The target was a DUF3168 domain-containing protein, with the sequence: MSVALHEQMPPNAIVMMLAHLAPLGPCEMERNPDDPLPFRQVNMIDGTYDANLFYCTAVLSIHTFGATITEAQREGAKTDQRIMLLGSQIVDVPMPDGTVANIDYLDFQQLSTLREYKADNAFRLKAICELGLSFI

The starting design was a 66-residue minibinder, with the sequence: HYSPEERQRRAYIRVLIRIARKAIEHLEKKLSVLSAQGISEADRQNLESRIAHHKEVLAKMEALLQ

Structure prediction before any mutation:
């Protein structure tokens, strides 16, 4: 039996982005000092949810780490390019629970930009984007 | 002038209007670009359905601010 669209829970924005970026390499919500480089980290900065209208938005920060500035910049460009696919194409993101997630919009607020990071000899870039999540 | 409670409700409605407008804009652009490249009927119907939903929400929310 299919569940009506308005009766489904919206996809988890962090989980969706982790799944979408996973083909680029290790991508998690937390980075440990022992994690290999390059590495990506996804955090939620903000969000809006309205169950009656099936509106779910999230503002995410996506961090790309590299062992050198050159690696971080190259990997950050891959991060940004892959995120941009969500806005330019129809992307069905397979979720760990077996469902499929889509977005209704992407607002890429900040492309990956080098940020000061003083731990474990890594360089970090930070991107910021807003996603409108869809149940369809 | 509106009461504090009414100002808060109206501010929330404006957030929903902004979300709906963003969704319509991005989905219409995606539909336009993909249609020029050759879009499947299933994908076209999917995008059009999403656009229609957001337009309906937008109209309802704008009416609440009258």
């Amino acid at each position: 039996m299919s569940v009506a669209l308005h009766e489904q829970m919206p996809p988890n924005a962090i989980v969706m982005m982790l799944a979408h970026l996973a083909p680029l390499g290790p991508c998690e919500m937390e980075r440990n000092p022992d994690d290999p480089l390059p590495f990506r980290q996804v955090n939620m900065i903000d969000g809006t949810y309205d169950a009656n209208l099936f509106y779910c938005t999230a503002v995410l920060s996506i961090h790309t780490f590299g062992a050198t500035i050159t690696e971080a910049q190259r990997e950050g460009a891959k991060t940004d390019q892959r995120i941009m696919l969500l806005g330019s194409q129809i992307v069905d993101v397979p979720m760990p629970d077996g469902t499929v997630a889509n977005i209704d919009y992407l607002d890429f607020q900040q492309l990956s930009t080098l940020r000061e990071y003083k731990a474990d000899n890594a360089f970090r870039l930070k991107a910021i984007c807003e996603l409108g999540l869809s149940f369809i | 002038h509106y009461s504090p409670e009414e100002r808060q409700r109206r501010a929330y409605i404006r957030v929903l209007i902004r979300i709906a407008r963003k969704a319509i804009e991005h989905l219409e652009k995606k539909l336009s670009v993909l249609s020029a490249q050759g879009i499947s009927e299933a994908d076209r119907q999917n995008l059009e359905s999403r656009i229609a939903h957001h337009k309906e929400v937008l109209a309802k929310m704008e009416a609440l601010l009258q």

The site spanned target strands carrying Asp50, Tyr55, Thr57, Asp104 to Asp107 and Glu130, bordered by Leu53 on one side and the stretch from Leu86 to Ile90 on the other. The binder laid two helices across this mixed hydrophobic and acidic surface. All structures and binding outcomes here were computed, and none was measured.

## Design 1: Leu16→Met, Ala20→Arg

In the binder's first helix, Leu16 rested against target Leu53, and Ala20 against target Tyr55. The double variant showed greatly reduced predicted binding. No reliable pose emerged. A long, charged arginine may not have fitted where alanine sat, but the two changes were not tested separately.

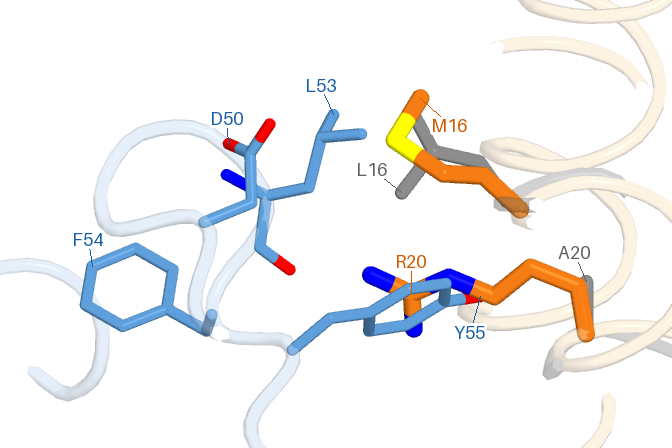
Leu16→Met and Ala20→Arg, laid onto the earlier pose near target Leu53 and Tyr55, with old side chains gray, new ones orange and target residues blue. In every panel, a dashed line is a polar contact in that particular model; only those that persist from model to model count as bonds in the text.

## Design 2: Arg50→Ile

Arg50, in the binder's second helix, formed a salt bridge with target Asp104, hydrogen-bonded to Asn102 and the Ile103 backbone, and touched Ile136. Arg50→Ile was predicted to impair binding severely. The binder could not be placed with confidence, plausibly because isoleucine offered neither a positive charge nor hydrogen-bond donors.

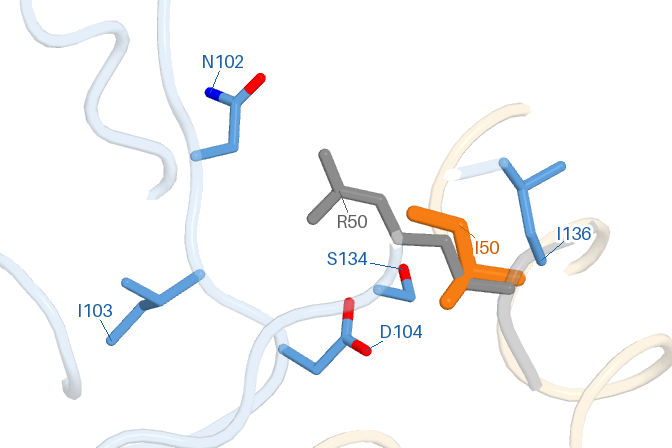
Arg50→Ile beside target Asn102, Ile103 and Asp104.

## Design 3: Ile19→Trp, Arg50→Ser

Binder Ile19, in the first helix, lay against target Thr48, Tyr55 and Thr57, while Arg50 held the polar patch around Asp104. For predicted binding, the pair was strongly detrimental. The pose was again uncertain. Serine was probably too short to replace arginine, and tryptophan may have crowded the strands, though neither effect was isolated.

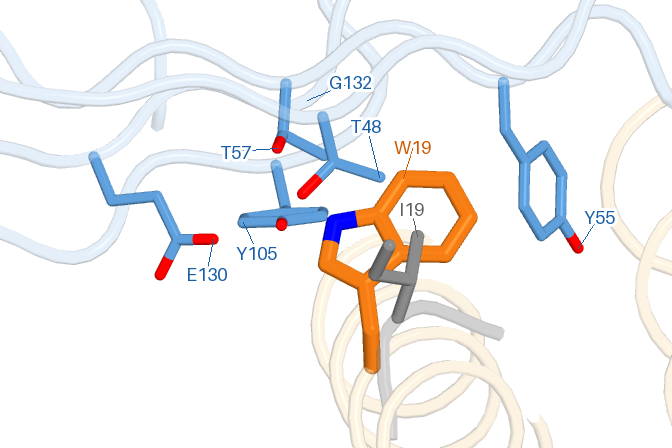
Ile19→Trp, laid onto the earlier pose near target Thr48, Tyr55 and Thr57.

## Design 4: Arg50→Met

This change replaced the binder's salt-bridge partner for target Asp104 with a long, flexible, neutral side chain. The mutant was classed as affinity-reducing in the prediction, though less severely than Arg50→Ile. It yielded no dependable pose. Methionine may have mimicked arginine's hydrocarbon stem, but it lacked the charged tip.

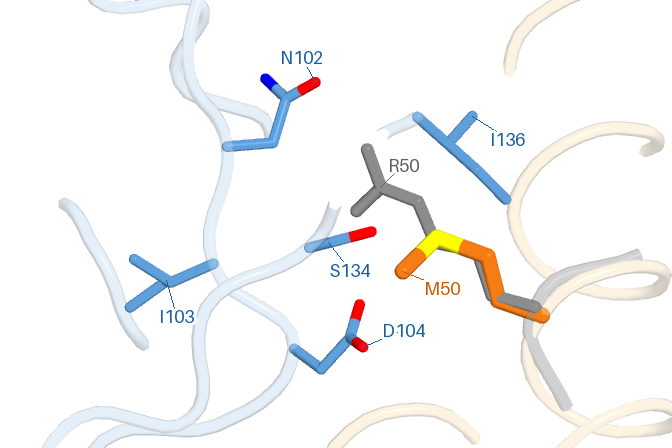
Arg50→Met, laid onto the earlier pose near target Asn102, Asp104 and Ile136.

## Design 5: His54→Glu, Val57→Ile

In the binder's second helix, His54 touched and hydrogen-bonded to target Tyr55 and Asp104, and Val57 sat against Leu53 and Tyr55. The variant showed much weaker modelled binding. Its placement was unresolved. Repulsion between glutamate and Asp104 was a likely cause, although the larger isoleucine could have contributed.

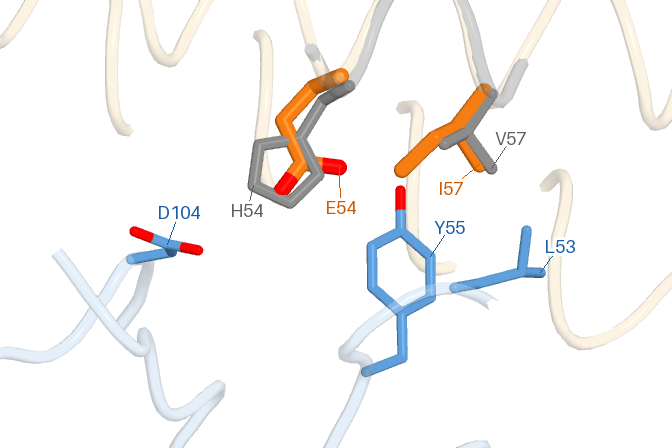
His54→Glu and Val57→Ile, laid onto the earlier pose near target Leu53, Tyr55 and Asp104.

## Design 6: Ser32→Ala, His54→Val

Binder Ser32, in the first helix, had no steady target contact, whereas His54 linked target Tyr55 and Asp104. Together the changes were expected to impair binding. Val54 only grazed Asp104, and the binder shifted: its Tyr12, Ile19 and Ala20 lost contact with target Asp50, Thr48 and Tyr55, respectively. This suggested that histidine's hydrogen bonds helped position the whole binder, though Ser32→Ala was not tested alone.

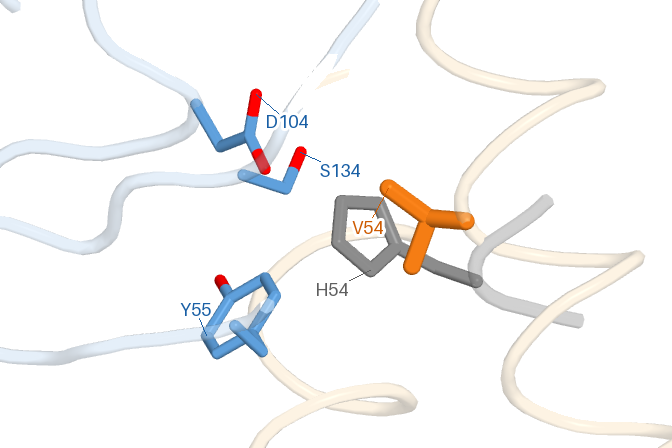
His54→Val beside target Tyr55 and Asp104.

## Design 7: His1→Asn, Tyr2→Leu

These residues sat in the binder's N-terminal loop and made no lasting contact with the target. For computed binding, the changes were essentially neutral. The replacements also stayed clear of the target, which probably explained the result. The starting design remained the current lead.

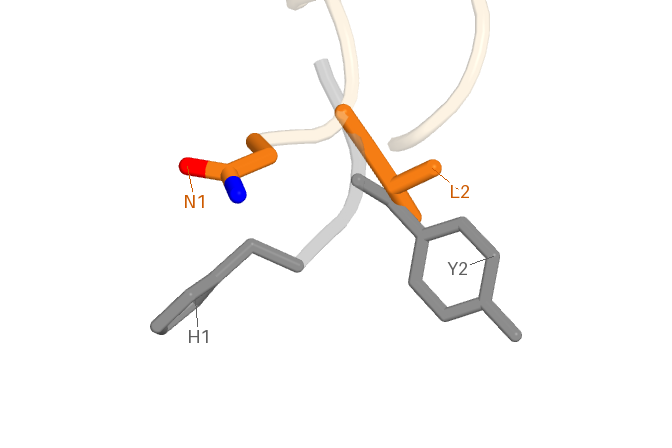
His1→Asn and Tyr2→Leu, with the old binder laid onto the new pose and no target residue close enough to draw.

## Design 8: Leu16→Glu

Binder Leu16 made a hydrophobic contact with target Leu53, not far from Asp50. The prediction put this mutant in the affinity-reducing class. Glu16 still touched Leu53 but brought its negative charge close to Asp50. Binder Ile19 left target Thr48, Ala20 left Tyr55, and His53 lost its hydrogen bond to the Leu53 backbone. Repulsion may have loosened this end of the interface.

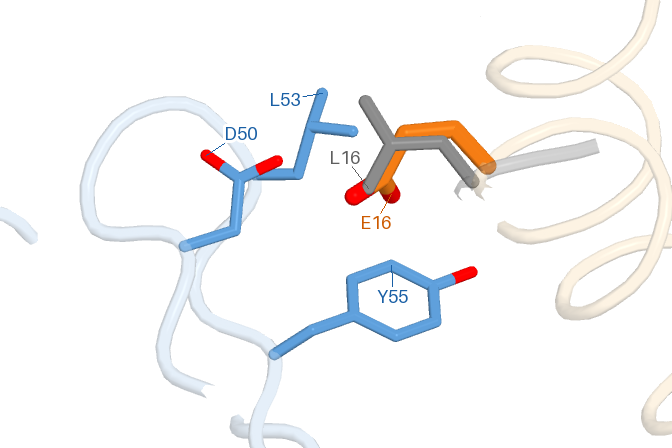
Leu16→Glu beside target Asp50, Leu53 and Tyr55.

## Design 9: Arg50→Phe

An aromatic ring replaced the binder arginine that engaged target Asn102, Ile103, Asp104 and Ile136. The Arg50→Phe variant showed sharply reduced predicted binding. No convincing pose was found. Like the other replacements here, phenylalanine was uncharged, suggesting that bulk could not substitute for arginine's salt bridge and hydrogen bonds.

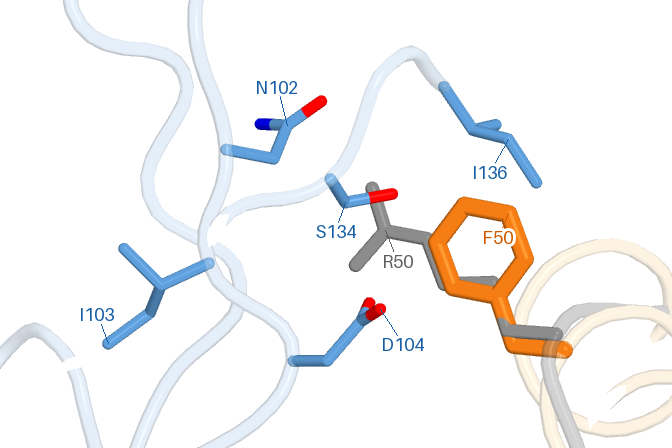
Arg50→Phe, laid onto the earlier pose near target Asn102, Asp104 and Ile136.

## Design 10: His26→Gln

His26, in the binder's first helix, leaned on target Tyr105. His26→Gln was predicted to improve binding. Gln26 kept that contact, reached Leu106 and hydrogen-bonded to its backbone. The flexible amide probably met the strand's backbone more easily than the histidine ring could. This design became the current lead.

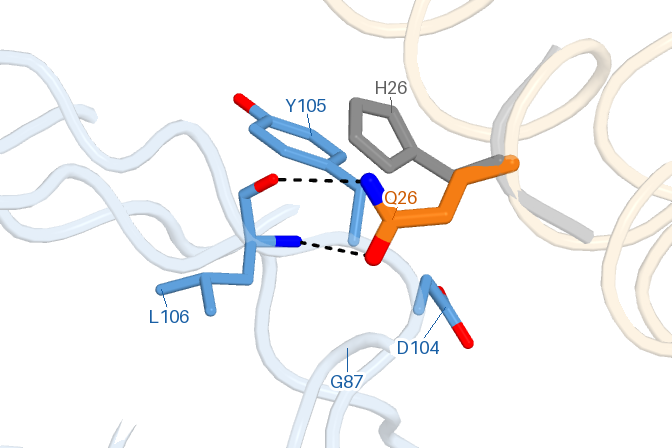
His26→Gln beside target Tyr105 and Leu106.

## Design 11: Lys29→Gly, Ile39→Met

Binder Lys29, in the first helix, had no persistent target contact, and Ile39, in the loop between the helices, only brushed target Ile90. For modelled binding, the pair was beneficial. Gly29 remained out of contact and Met39 still only brushed Ile90, so the contacts did not explain the gain, and neither change could be credited alone. Both were carried forward with Gln26.

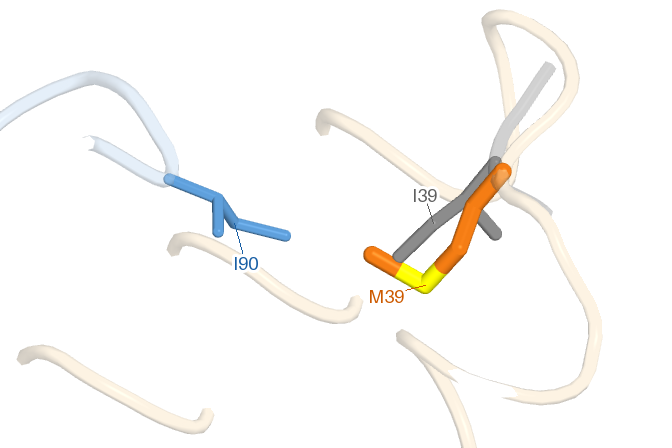
Ile39→Met near target Ile90.

## Design 12: Lys30→Gln

In the current lead, first-helix Lys30 hydrogen-bonded to the backbone of target Leu86 and Gln89 and lay along Gly87, Ser88 and Gln89. The mutant was classed as strongly affinity-reducing by the calculation. Gln30 retained only the bond to Gln89. Binder Gln26 picked up the Leu86 backbone, but Asp43 left target Ile90 and His54 no longer packed against Asp104. Lysine's reach and charge probably suited the backbone carbonyls here better than a shorter, neutral amide.

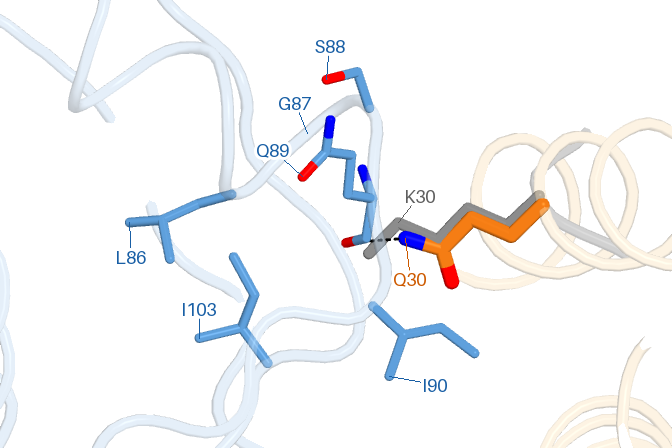
Lys30→Gln beside target Leu86, Gly87, Ser88 and Gln89.

## Design 13: Leu34→Lys

Leu34, late in the binder's first helix, rested on target Ile90. The Leu34→Lys variant showed improved predicted binding. Lys34 kept that contact, presumably through its hydrocarbon stem. Binder Lys30 rearranged, gaining contact with target Ile90 and a hydrogen bond to the Ile103 backbone while giving up Ser88 and its bond to Gln89, and binder Asp43 left Ile90. The gain may have come from this rearrangement or from extra positive charge facing an acidic target. The design became the current lead.

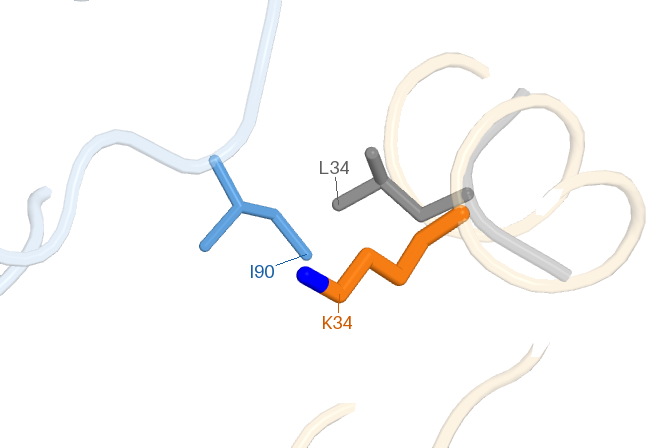
Leu34→Lys near target Ile90, with the old binder laid onto the new pose.

## Design 14: Ile19→Leu, Lys30→Tyr

Binder Ile19 now touched target Tyr55 and Thr57, while Lys30 bonded to the Leu86 and Ile103 backbones and lay against Gly87, Gln89 and Ile90. The pair was expected to impair binding greatly. Leu19 traded Thr57 for Tyr105, and Tyr30 bonded to the Gln89 and Ile90 backbones instead. Binder His53 gained target Phe54, but Lys34 and Leu47 lost Ile90, and Leu16 lost Tyr55. The ring may have displaced its neighbours from Ile90, and lysine's charge was gone again, though Leu19 could share the blame.

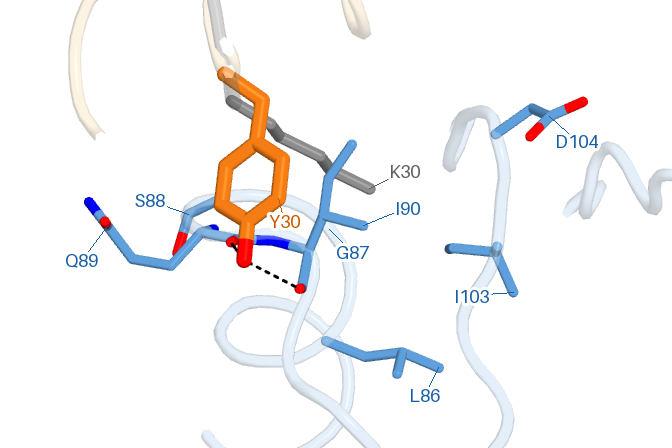
Lys30→Tyr beside target Leu86, Gln89, Ile90 and Ile103.

## Design 15: Gln26→Glu

Binder Gln26 touched target Tyr105 and Leu106 and hydrogen-bonded to the Leu106 backbone. For predicted binding, Gln26→Glu was highly detrimental. Glu26 kept Tyr105 and a backbone bond but no longer packed against Leu106, and a new salt bridge from binder Arg18 to target Glu130 did not compensate. Since the shape hardly changed, the likely cause was negative charge near a strand bearing Asp104 and Asp107.

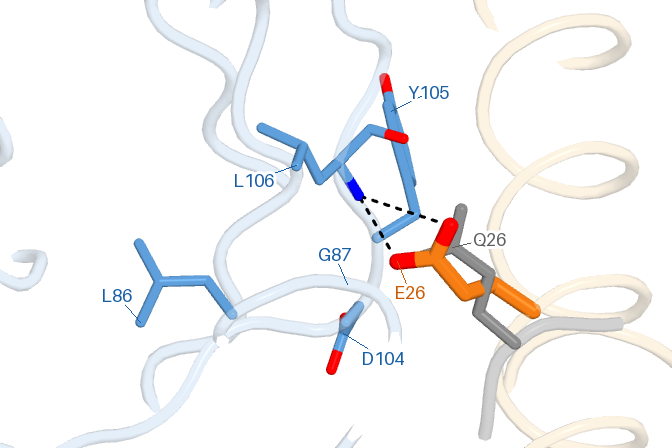
Gln26→Glu beside target Asp104, Tyr105 and Leu106.

## Design 16: His54→Phe

In the current lead, binder His54 hydrogen-bonded to target Tyr55 and Asp104 and lay against Tyr55. The computed classification for this mutant was strongly affinity-reducing. Phe54 touched both residues but could hydrogen-bond to neither. Binder Val57 lost Tyr55, while Lys30 regained Ser88 and its bond to the Gln89 backbone. Taken with the glutamate and valine variants, this suggested a need for a hydrogen-bond donor beside Asp104.

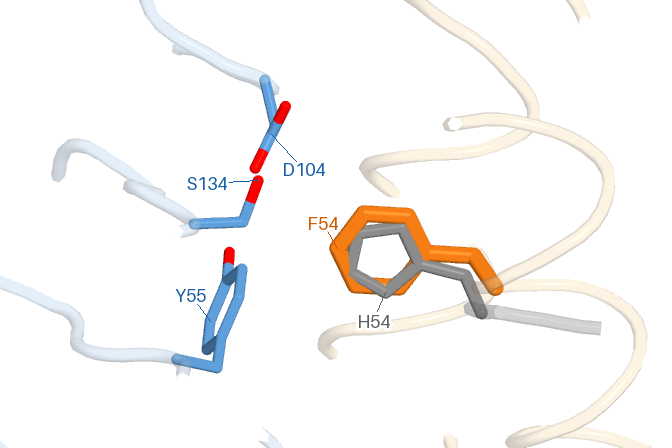
His54→Phe beside target Tyr55 and Asp104.

## The best design and what the target favored

Design 13 was the best overall, carrying His26→Gln, Lys29→Gly, Leu34→Lys and Ile39→Met. Its predicted binding was far better than the starting design's, and its interface was modelled with confidence. Its sequence was: HYSPEERQRRAYIRVLIRIARKAIEQLEGKLSVKSAQGMSEADRQNLESRIAHHKEVLAKMEALLQ

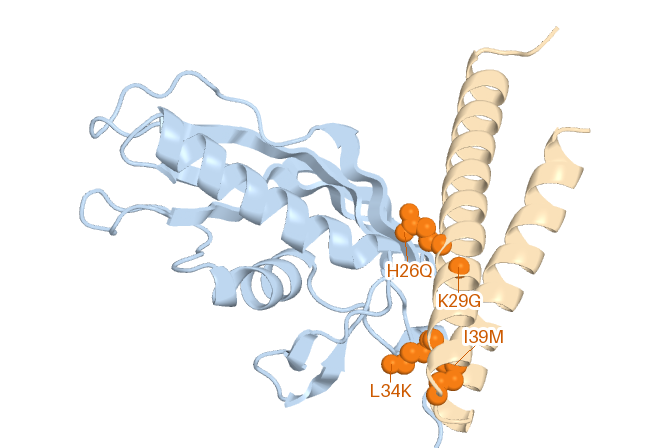
The final complex, with the target pale blue, the binder pale orange and side chains that differ from the start as orange spheres.

The predictions favored a polar core on the binder: arginine at 50 and histidine at 54 to engage target Asp104, lysine at 30 to reach the Leu86 and Ile103 backbones, and neutral glutamine at 26 for the Leu106 backbone. Lysine was preferred to leucine at 34, beside target Ile90.

Around this core, binder Leu16, Ile19 and Val57 covered the target's Leu53, Tyr55 and Thr57 patch, though changes at 19 and 57 were only tested in pairs. Binder Tyr12, Lys22, Leu27, Leu47 and His53 also made contacts but were never varied, with Lys22 bridging to target Asp107 and Glu130.

The predictions argued against acidic side chains at binder positions 16, 26 and probably 54, against removing the positive charge at 30 or 50, and against trading the hydrogen bonds at 50 or 54 for hydrophobic packing.